Target, a (2Fe-2S)-binding protein from a Deltaproteobacteria bacterium: MPVRFHFPDGQECEVESYSQLNLLAHAQIAERSVQSRCGGHRECGTCRVRIESGKVNEPSAEELELLHRAGAAPGMRLACQVFPESADPAGQPVVVRVPGEKFVDARGKSRR

Starting nanobody: QVQLVESGGGSVQAGGSLRLSCAASGVTFRLTFMGWFRQAPGKQREFVAAIIPRGGTTYYADSVKGRFTITRDNAKNTMYLQMDSLKPEDTAVYYCNALVLRPSLRTLSYWGQGTQVTVSS

A model of the two together, with the target as the first chain:
Amino acid sequence: MPVRFHFPDGQECEVESYSQLNLLAHAQIAERSVQSRCGGHRECGTCRVRIESGKVNEPSAEELELLHRAGAAPGMRLACQVFPESADPAGQPVVVRVPGEKFVDARGKSRR
Amino acid sequence: QVQLVESGGGSVQAGGSLRLSCAASGVTFRLTFMGWFRQAPGKQREFVAAIIPRGGTTYYADSVKGRFTITRDNAKNTMYLQMDSLKPEDTAVYYCNALVLRPSLRTLSYWGQGTQVTVSS
């Protein structure tokens, strides 16, 4: 059961899934990147993606708080916090849509 | 013609150490995802450790975290697994794994033939 990425340039990639790796790691295996100003440490809120289908872990309260503070659209996830779940081998791929928009580092949004 | 050759397996007593090697050919090694899996008799193959290309980020199964260290040497096209504080439950055949991105933008998985690790009480 793979991870399937849809990138904003229209390119689609499929990567064999590993439940111990986050979606940033899976994108790197496909030789593509998802923006991440903090390098995957759940600090910046810039690694936003949309999970269109497939089974993944539920968001933690900390992920939800950062998404809210960052002003993320409903239903977005942080790729550094998303792991595909080990599912039935006949199960559906995890389909990930990578936005084309560049996001502002949420650590700067609290300035006055 | 991707080839993965494991070495460094053997028998040790509990508490001992081993270093496994995986020599890779037929890939652009520094850009290739590499990992270790193991399979004990009567069990399913399980993930042990992986190292991501370019950034070098490492991942470990919970059962080996703190005891095993994965590294790579791009000059030798070789990945290593340093295994310390070995336990009898680490006894298994250890397999080297590589994911190679094909021009179709889909990965293809390659496996070595495995190396036996036996840890006795």

The site on the target includes a strand from Gln11 to Glu16, a loop carrying Tyr18 and Leu21, and a helix containing Ala25, Ile29 and Ala30, followed by Glu31. Numbering runs sequentially along each chain, without an antibody scheme. Every mutation is in the nanobody and is made on the working design, the best so far. All structures and outcomes are computed, and none has been checked by experiment.

## Mutant 1

How do Leu101Tyr and Leu105Gly in CDR3 affect binding?

Result: Predicted affinity decreases. Leu101 ordinarily rests against target Ala30 and Glu31, while Leu105 touches target Gln11 and Cys13 and hydrogen-bonds to Glu14, backbone to backbone. Glycine removes a side chain and adds flexibility, which may loosen that pairing, but the mutant cannot be placed reliably.

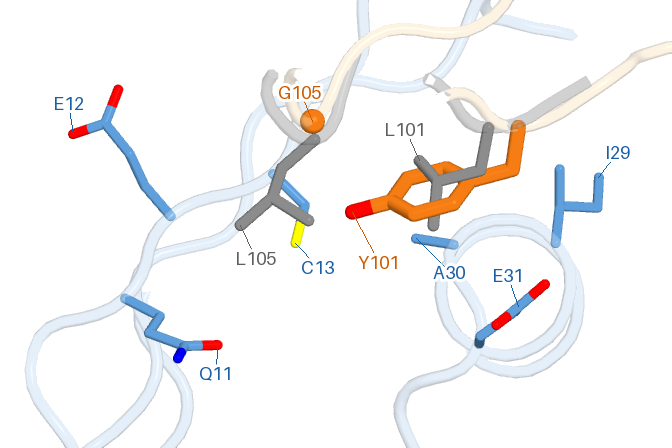
Leu101Tyr and Leu105Gly near target Gln11, Cys13, Ala30 and Glu31, with old side chains gray, new ones orange and target residues blue. The close-ups each come from a single predicted structure, whose polar contacts are dashed; only those that persist from model to model count as bonds in the text.

## Mutant 2

What happens with Leu99Tyr and Leu105His?

Result: The pair is predicted to diminish binding sharply. In the working design, CDR3's Leu99 sits among target Glu16, Tyr18 and Ile29. Tyrosine may fit poorly there, and histidine offers target Cys13 a more polar neighbor. With the binding position uncertain, both explanations are tentative.

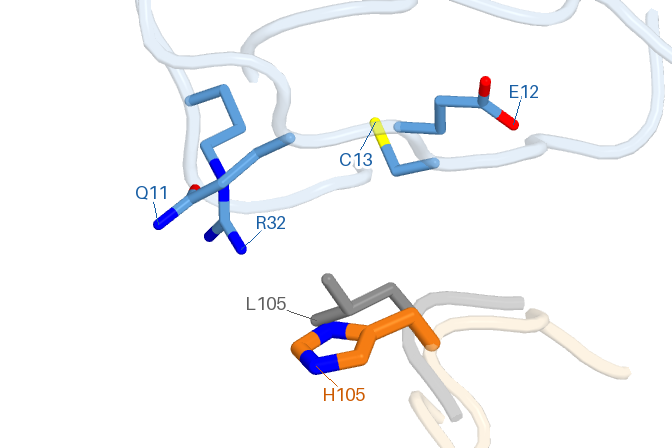
Leu105His near target Gln11, Glu12, Cys13 and Arg32.

## Mutant 3

How does Leu99Phe fare alongside Leu101Asn?

Result: It scores far below the working design, with no dependable arrangement on the target. Phenylalanine keeps position 99 nonpolar but changes its shape, while asparagine puts a polar amide where leucine covers target Ala30. Either could be responsible.

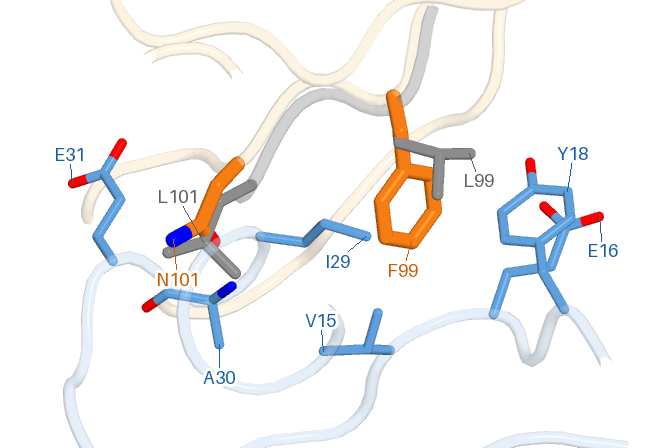
Leu99Phe and Leu101Asn, laid onto the earlier design's pose, near target Tyr18, Ile29, Ala30 and Glu31.

## Mutant 4

What do Leu31Val and Phe33Leu in CDR1 do together with Leu99Trp?

Result: The mutant is much less likely to bind, by the model, and its placement is unresolved. Leu31 only grazes target Glu31, but Phe33 lies against target Tyr18, Leu21 and Ile29. Shrinking it while enlarging Leu99 plausibly spoils the fit over the hydrophobic patch they share.

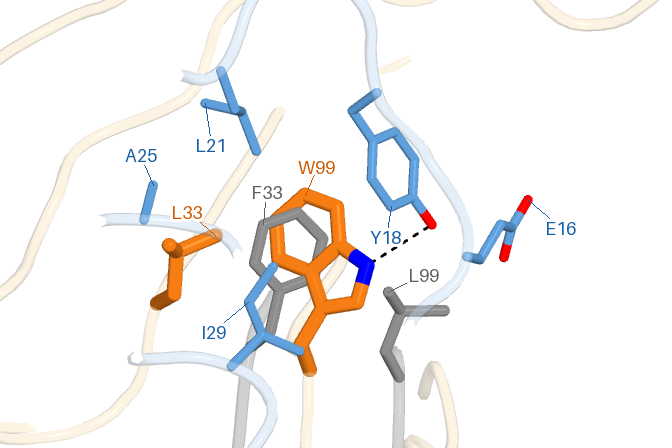
Leu99Trp and Phe33Leu near target Tyr18, Leu21 and Ile29.

## Mutant 5

What follows from two aromatic replacements, Leu99Tyr and Leu101Phe?

Result: Predicted affinity decreases steeply, and no trustworthy complex emerges. The original leucines cover neighboring target residues, Ile29 and Ala30. Flat, rigid rings may follow this surface less well than branched side chains do.

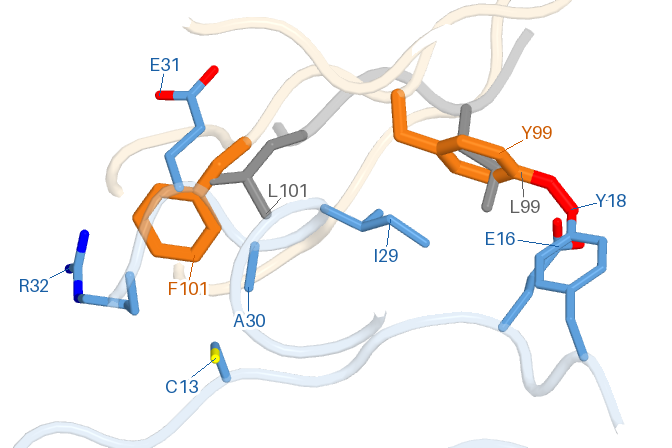
Leu101Phe and Leu99Tyr near target Tyr18, Ile29, Ala30 and Glu31.

## Mutant 6

How do Thr57Ser and Tyr59Phe in CDR2 change the prediction?

Result: The pair is computed to be favorable and becomes the working design. Neither residue at 57 holds a lasting contact. Phe59 keeps the tyrosine's packing against target Leu21 and Ala25 and also reaches Asn22. Dropping the hydroxyl may suit this largely nonpolar spot, though Ser57 could contribute indirectly.

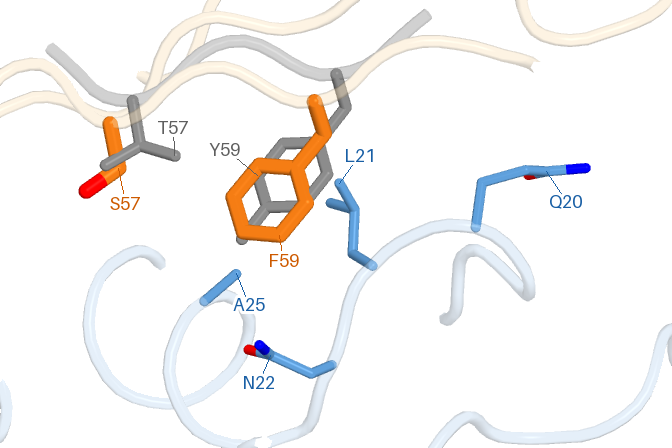
Tyr59Phe and Thr57Ser near target Leu21, Asn22 and Ala25.

## Mutant 7

What if the reversal Phe59Tyr comes with Leu99Asp?

Result: This mutant scores well below the working design. Tyr59 gives up target Asn22. Asp99 still touches target Tyr18 and hydrogen-bonds to it, but loses Glu16 and Ile29, and the nanobody's Asn97 loses its own bond to Tyr18. A negative charge near the target's acidic Glu16 and nonpolar Ile29 is probably the greater cost.

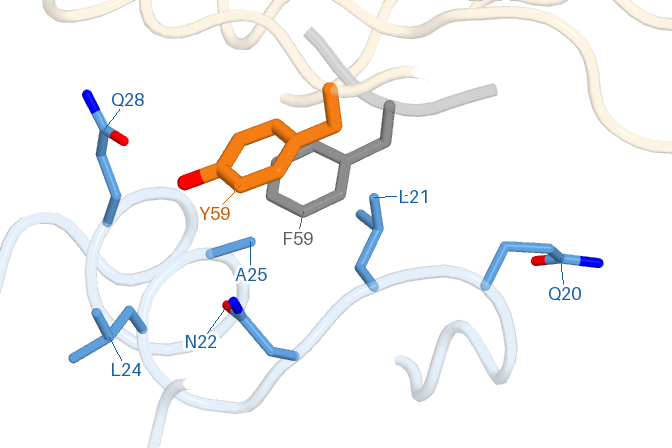
Phe59Tyr near target Leu21, Asn22 and Ala25.

## Mutant 8

What is the effect of Arg54Ile in CDR2 with Thr107Ile in CDR3?

Result: They are computed to be strongly unfavorable, leaving the binding position unclear. Arg54 merely brushes target Gln28 and Glu31. Thr107 does more, pairing with the backbone of target Glu14, touching Val15 and hydrogen-bonding to the Glu16 backbone. Isoleucine lacks threonine's hydroxyl, which may weaken this hold on the strand.

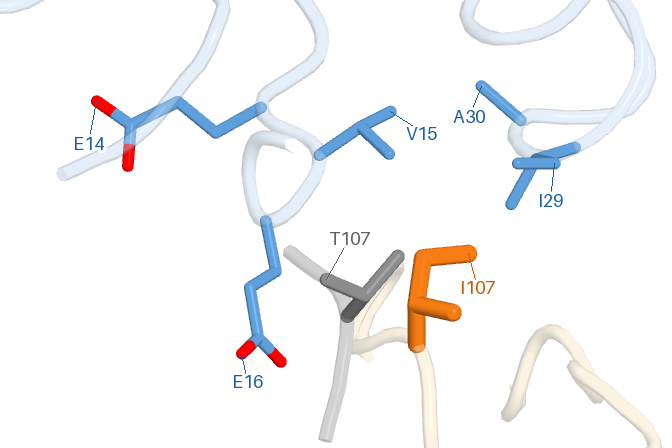
Thr107Ile near target Glu14, Val15 and Glu16.

## Mutant 9

How does the nanobody respond to Phe33His and Leu99Gln?

Result: Predicted affinity decreases greatly. Both original side chains contact target Tyr18 and Ile29. The replacements are roughly similar in size but polar, so burying them would probably cost favorable contact with water. No reliable structure is available to check this.

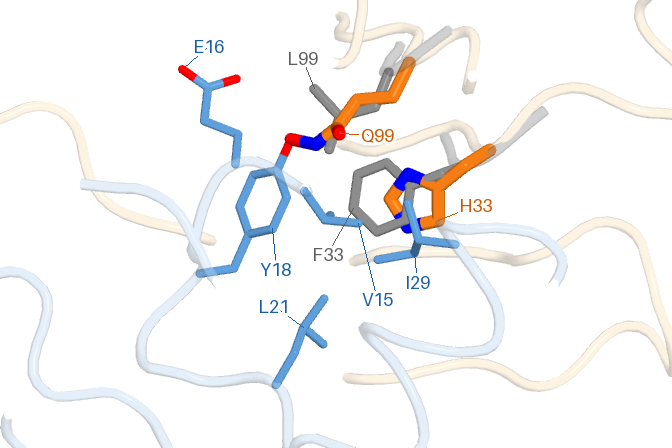
Leu99Gln and Phe33His near target Tyr18, Leu21 and Ile29.

## Mutant 10

Where do Arg54Leu and Leu99Trp leave the design?

Result: They leave it much less likely to bind, by the model, and without a settled position. Tryptophan may be too large for Leu99's place beside target Tyr18 and Ile29, this time with Phe33 intact. Losing Arg54's positive charge near target Glu31 could also matter.

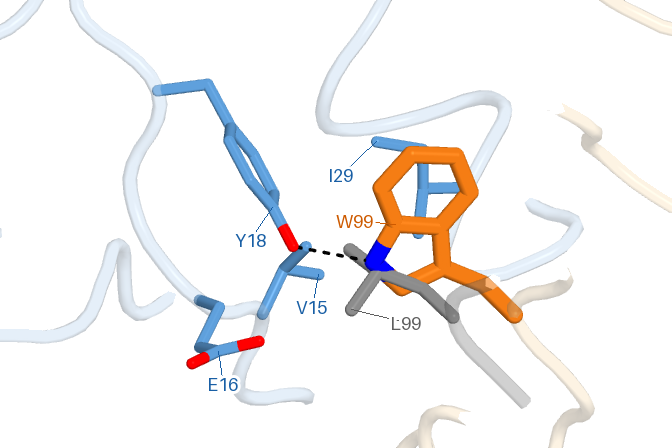
Leu99Trp near target Val15, Glu16, Tyr18 and Ile29.

## Mutant 11

What comes of Leu31Ile in CDR1 with Asn97Ala and Ser109Arg in CDR3?

Result: The combination is predicted to boost binding greatly and is carried forward. Ser109 hardly reaches target Glu16 and Tyr18, whereas the longer, positive Arg109 lies against Glu16 and forms a salt bridge with it. Ala97 gives up the hydrogen bond to target Tyr18, and position 31 has no steady contact before or after.

Elsewhere, the nanobody's Arg30 gains a salt bridge to target Glu31, and its Thr32 touches target Ile29 and hydrogen-bonds to that residue's backbone. Charge pairing is a plausible source of the gain, but no single mutation can be credited.

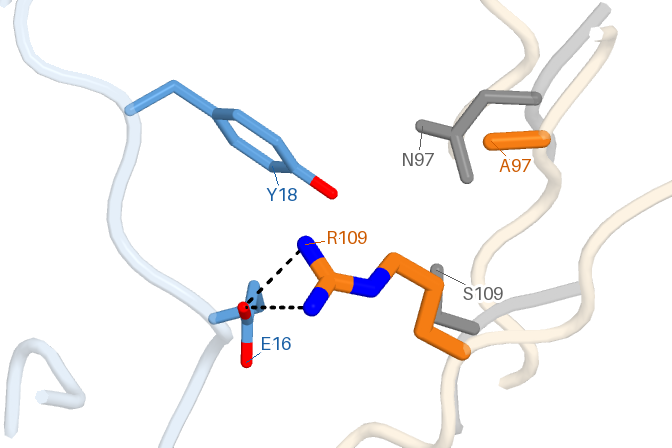
Ser109Arg and Asn97Ala near target Glu16 and Tyr18.

## Mutant 12

How do Arg30Met, Leu101Met and Thr107Asn compare with the new working design?

Result: They score far below it, and the model cannot place the mutant with confidence. Methionine cannot reproduce Arg30's salt bridge to target Glu31, and it is more flexible than Leu101 against Ala30. Asparagine keeps position 107 polar but may lack threonine's fit along target Val15 and Glu16.

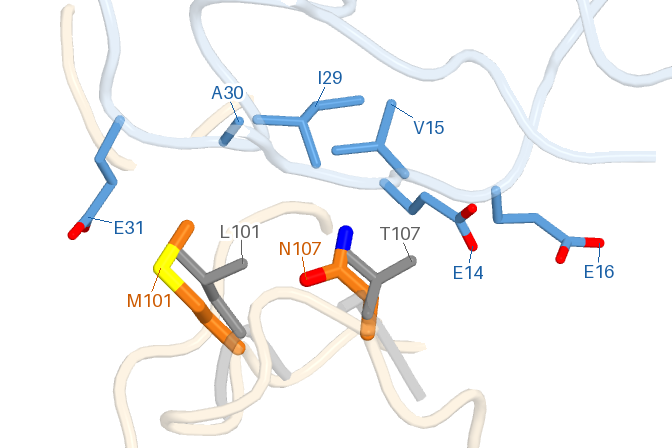
Thr107Asn and Leu101Met, laid onto the earlier design's pose, near target Val15, Glu16, Ala30 and Glu31.

## Mutant 13

What do Phe59Leu and Leu105Pro do?

Result: They are predicted to diminish binding substantially. Leu59 keeps target Leu21 but no longer reaches Ala25. Pro105 retains target Cys13 and the backbone bond to Glu14 but loses Gln11. Although the nanobody's Arg109 gains a hydrogen bond to target Tyr18, the reduced coverage by two smaller side chains seems to outweigh it.

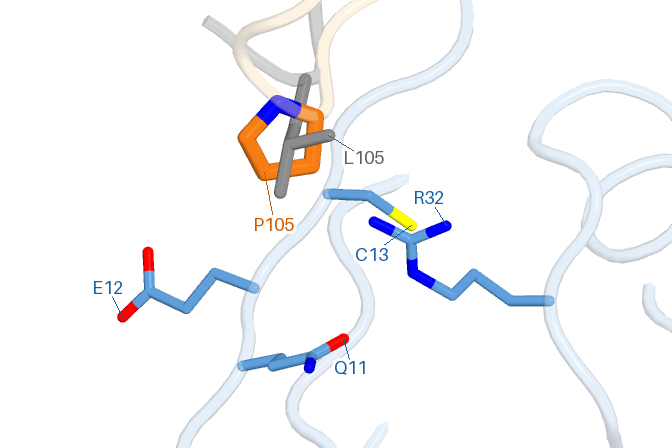
Leu105Pro near target Gln11, Glu12, Cys13 and Arg32.

## Mutant 14

How does the reversal Ala97Asn perform with Val100Leu in CDR3?

Result: Predicted affinity increases, and this becomes the working design. Asn97 restores the hydrogen bond to target Tyr18 that alanine's methyl group cannot make. Position 100 has no persistent contact as either valine or leucine. The recovered bond is the visible explanation, although Leu100 might influence the loop's shape.

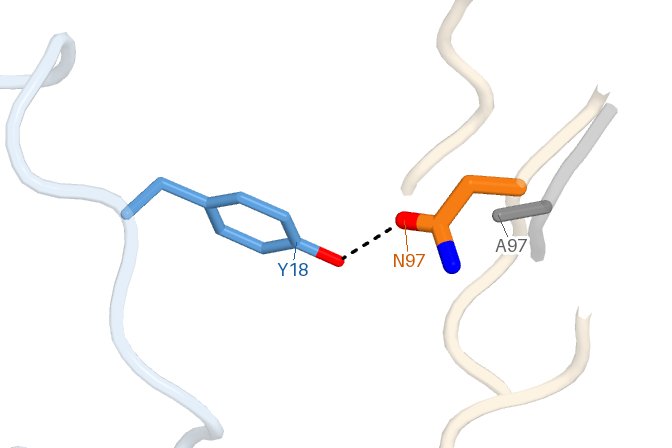
Ala97Asn beside target Tyr18.

## Mutant 15

What happens when Leu99Tyr is paired with Leu105Lys?

Result: The pair is computed to be highly unfavorable. Tyr99 keeps target Glu16 and Ile29 but trades Tyr18 for Val15. Lys105 loses target Gln11, Cys13 and the backbone bond to Glu14, only skimming Glu14 and Arg32. The nanobody's Arg106 stops packing against Glu14, and Thr107 loses its Glu14 backbone bond and Val15 contact. CDR3 appears to peel away from the strand.

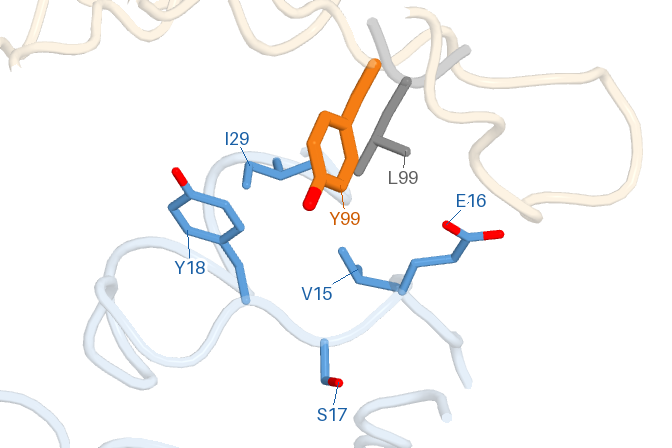
Leu99Tyr near target Val15, Glu16, Tyr18 and Ile29.

## Mutant 16

What is the outcome of Thr32Val in CDR1 with Asn97Ser?

Result: Binding is far less likely, by the model. Val32 still touches target Ile29 and Glu31 but, lacking a hydroxyl, loses the bond to the Ile29 backbone. Ser97 makes no bond to target Tyr18, perhaps because it is too short.

The effect spreads along CDR3: Leu99 loses target Glu16, Leu105 its backbone bond to Glu14, and Arg106 its packing there. Since an earlier working design does well with Ala97, Val32 is the stronger suspect.

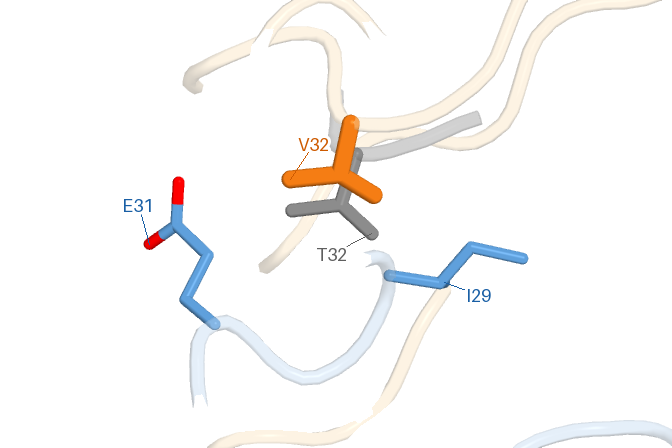
Thr32Val near target Ile29 and Glu31.

## Mutant 17

How do Phe33His, Ser57Leu and Leu105Asp act together?

Result: Predicted affinity decreases markedly, and the complex is too uncertain to read. Ser57 has only a glancing contact with target Gln28. The likelier problems are a polar histidine facing target Leu21 and Ile29, and a negative aspartate beside the target's already acidic strand.

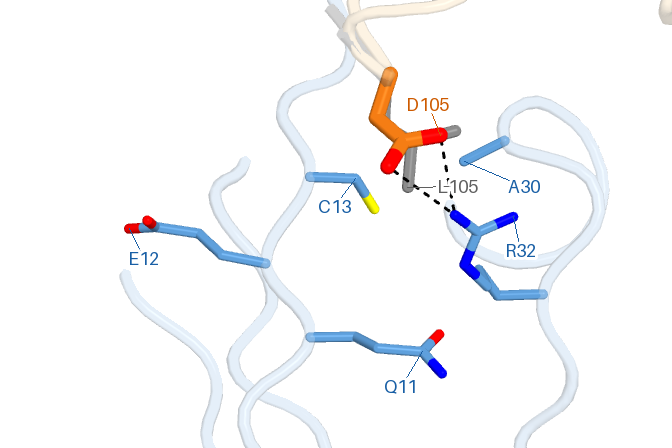
Leu105Asp near target Gln11, Glu12, Cys13 and Arg32.

## Mutant 18

What does the model make of Thr32Phe, Ser57Thr and Asn97Tyr?

Result: The mutant scores far below the working design and finds no convincing placement. Thr57 simply restores the starting residue. The other mutations put large rings where compact polar side chains bond to the target's Ile29 backbone and Tyr18, which probably disrupts those bonds and may crowd the interface.

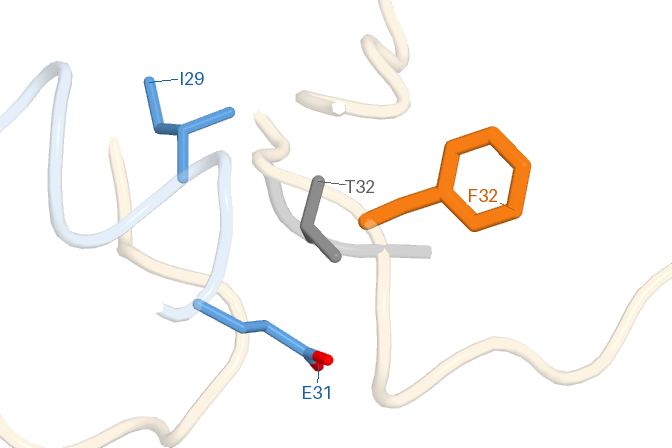
Thr32Phe, laid onto the earlier design's pose, near target Ile29 and Glu31.

## What the predictions favor

The best design overall is mutant 14: QVQLVESGGGSVQAGGSLRLSCAASGVTFRITFMGWFRQAPGKQREFVAAIIPRGGSTFYADSVKGRFTITRDNAKNTMYLQMDSLKPEDTAVYYCNALLLRPSLRTLRYWGQGTQVTVSS

It carries Leu31Ile, Thr57Ser, Tyr59Phe, Val100Leu and Ser109Arg. It scores far above the starting nanobody, and its interface is modelled with confidence.

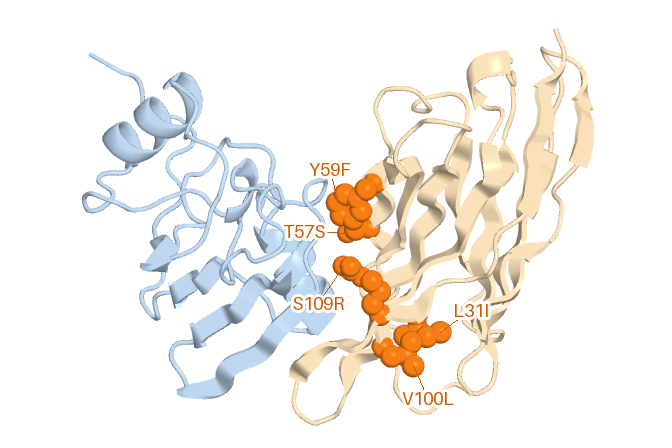
The final complex, with the target pale blue, the nanobody pale orange and side chains that differ from the start shown as orange spheres.

The predictions favor well-fitted nonpolar side chains over target Tyr18, Leu21, Ala25, Ile29 and Ala30, supplied by the nanobody's Phe33, Ile52, Phe59, Leu99 and Leu101. Framework residues Phe37 and Phe47 add contact with target Tyr18 and Gln20. Along the target's strand, Leu105 and Thr107 combine side-chain packing with backbone bonds to Glu14.

Around this center, the model favors positive charge facing the target's glutamates: Arg30 at Glu31, Arg106 at Glu14 and Arg109 near Glu16, though that last salt bridge is absent from the final model. It also favors compact polar side chains at 32 and 97, threonine for the target's Ile29 backbone and asparagine for its Tyr18.

Because the mutations all come in groups, the warnings for individual positions are inferences. The predictions argue against aromatic, polar or charged replacements for Leu99 and Leu101, against shrinking Phe33 or Phe59, against histidine at 33, and against replacing Thr32, Leu105 or Thr107.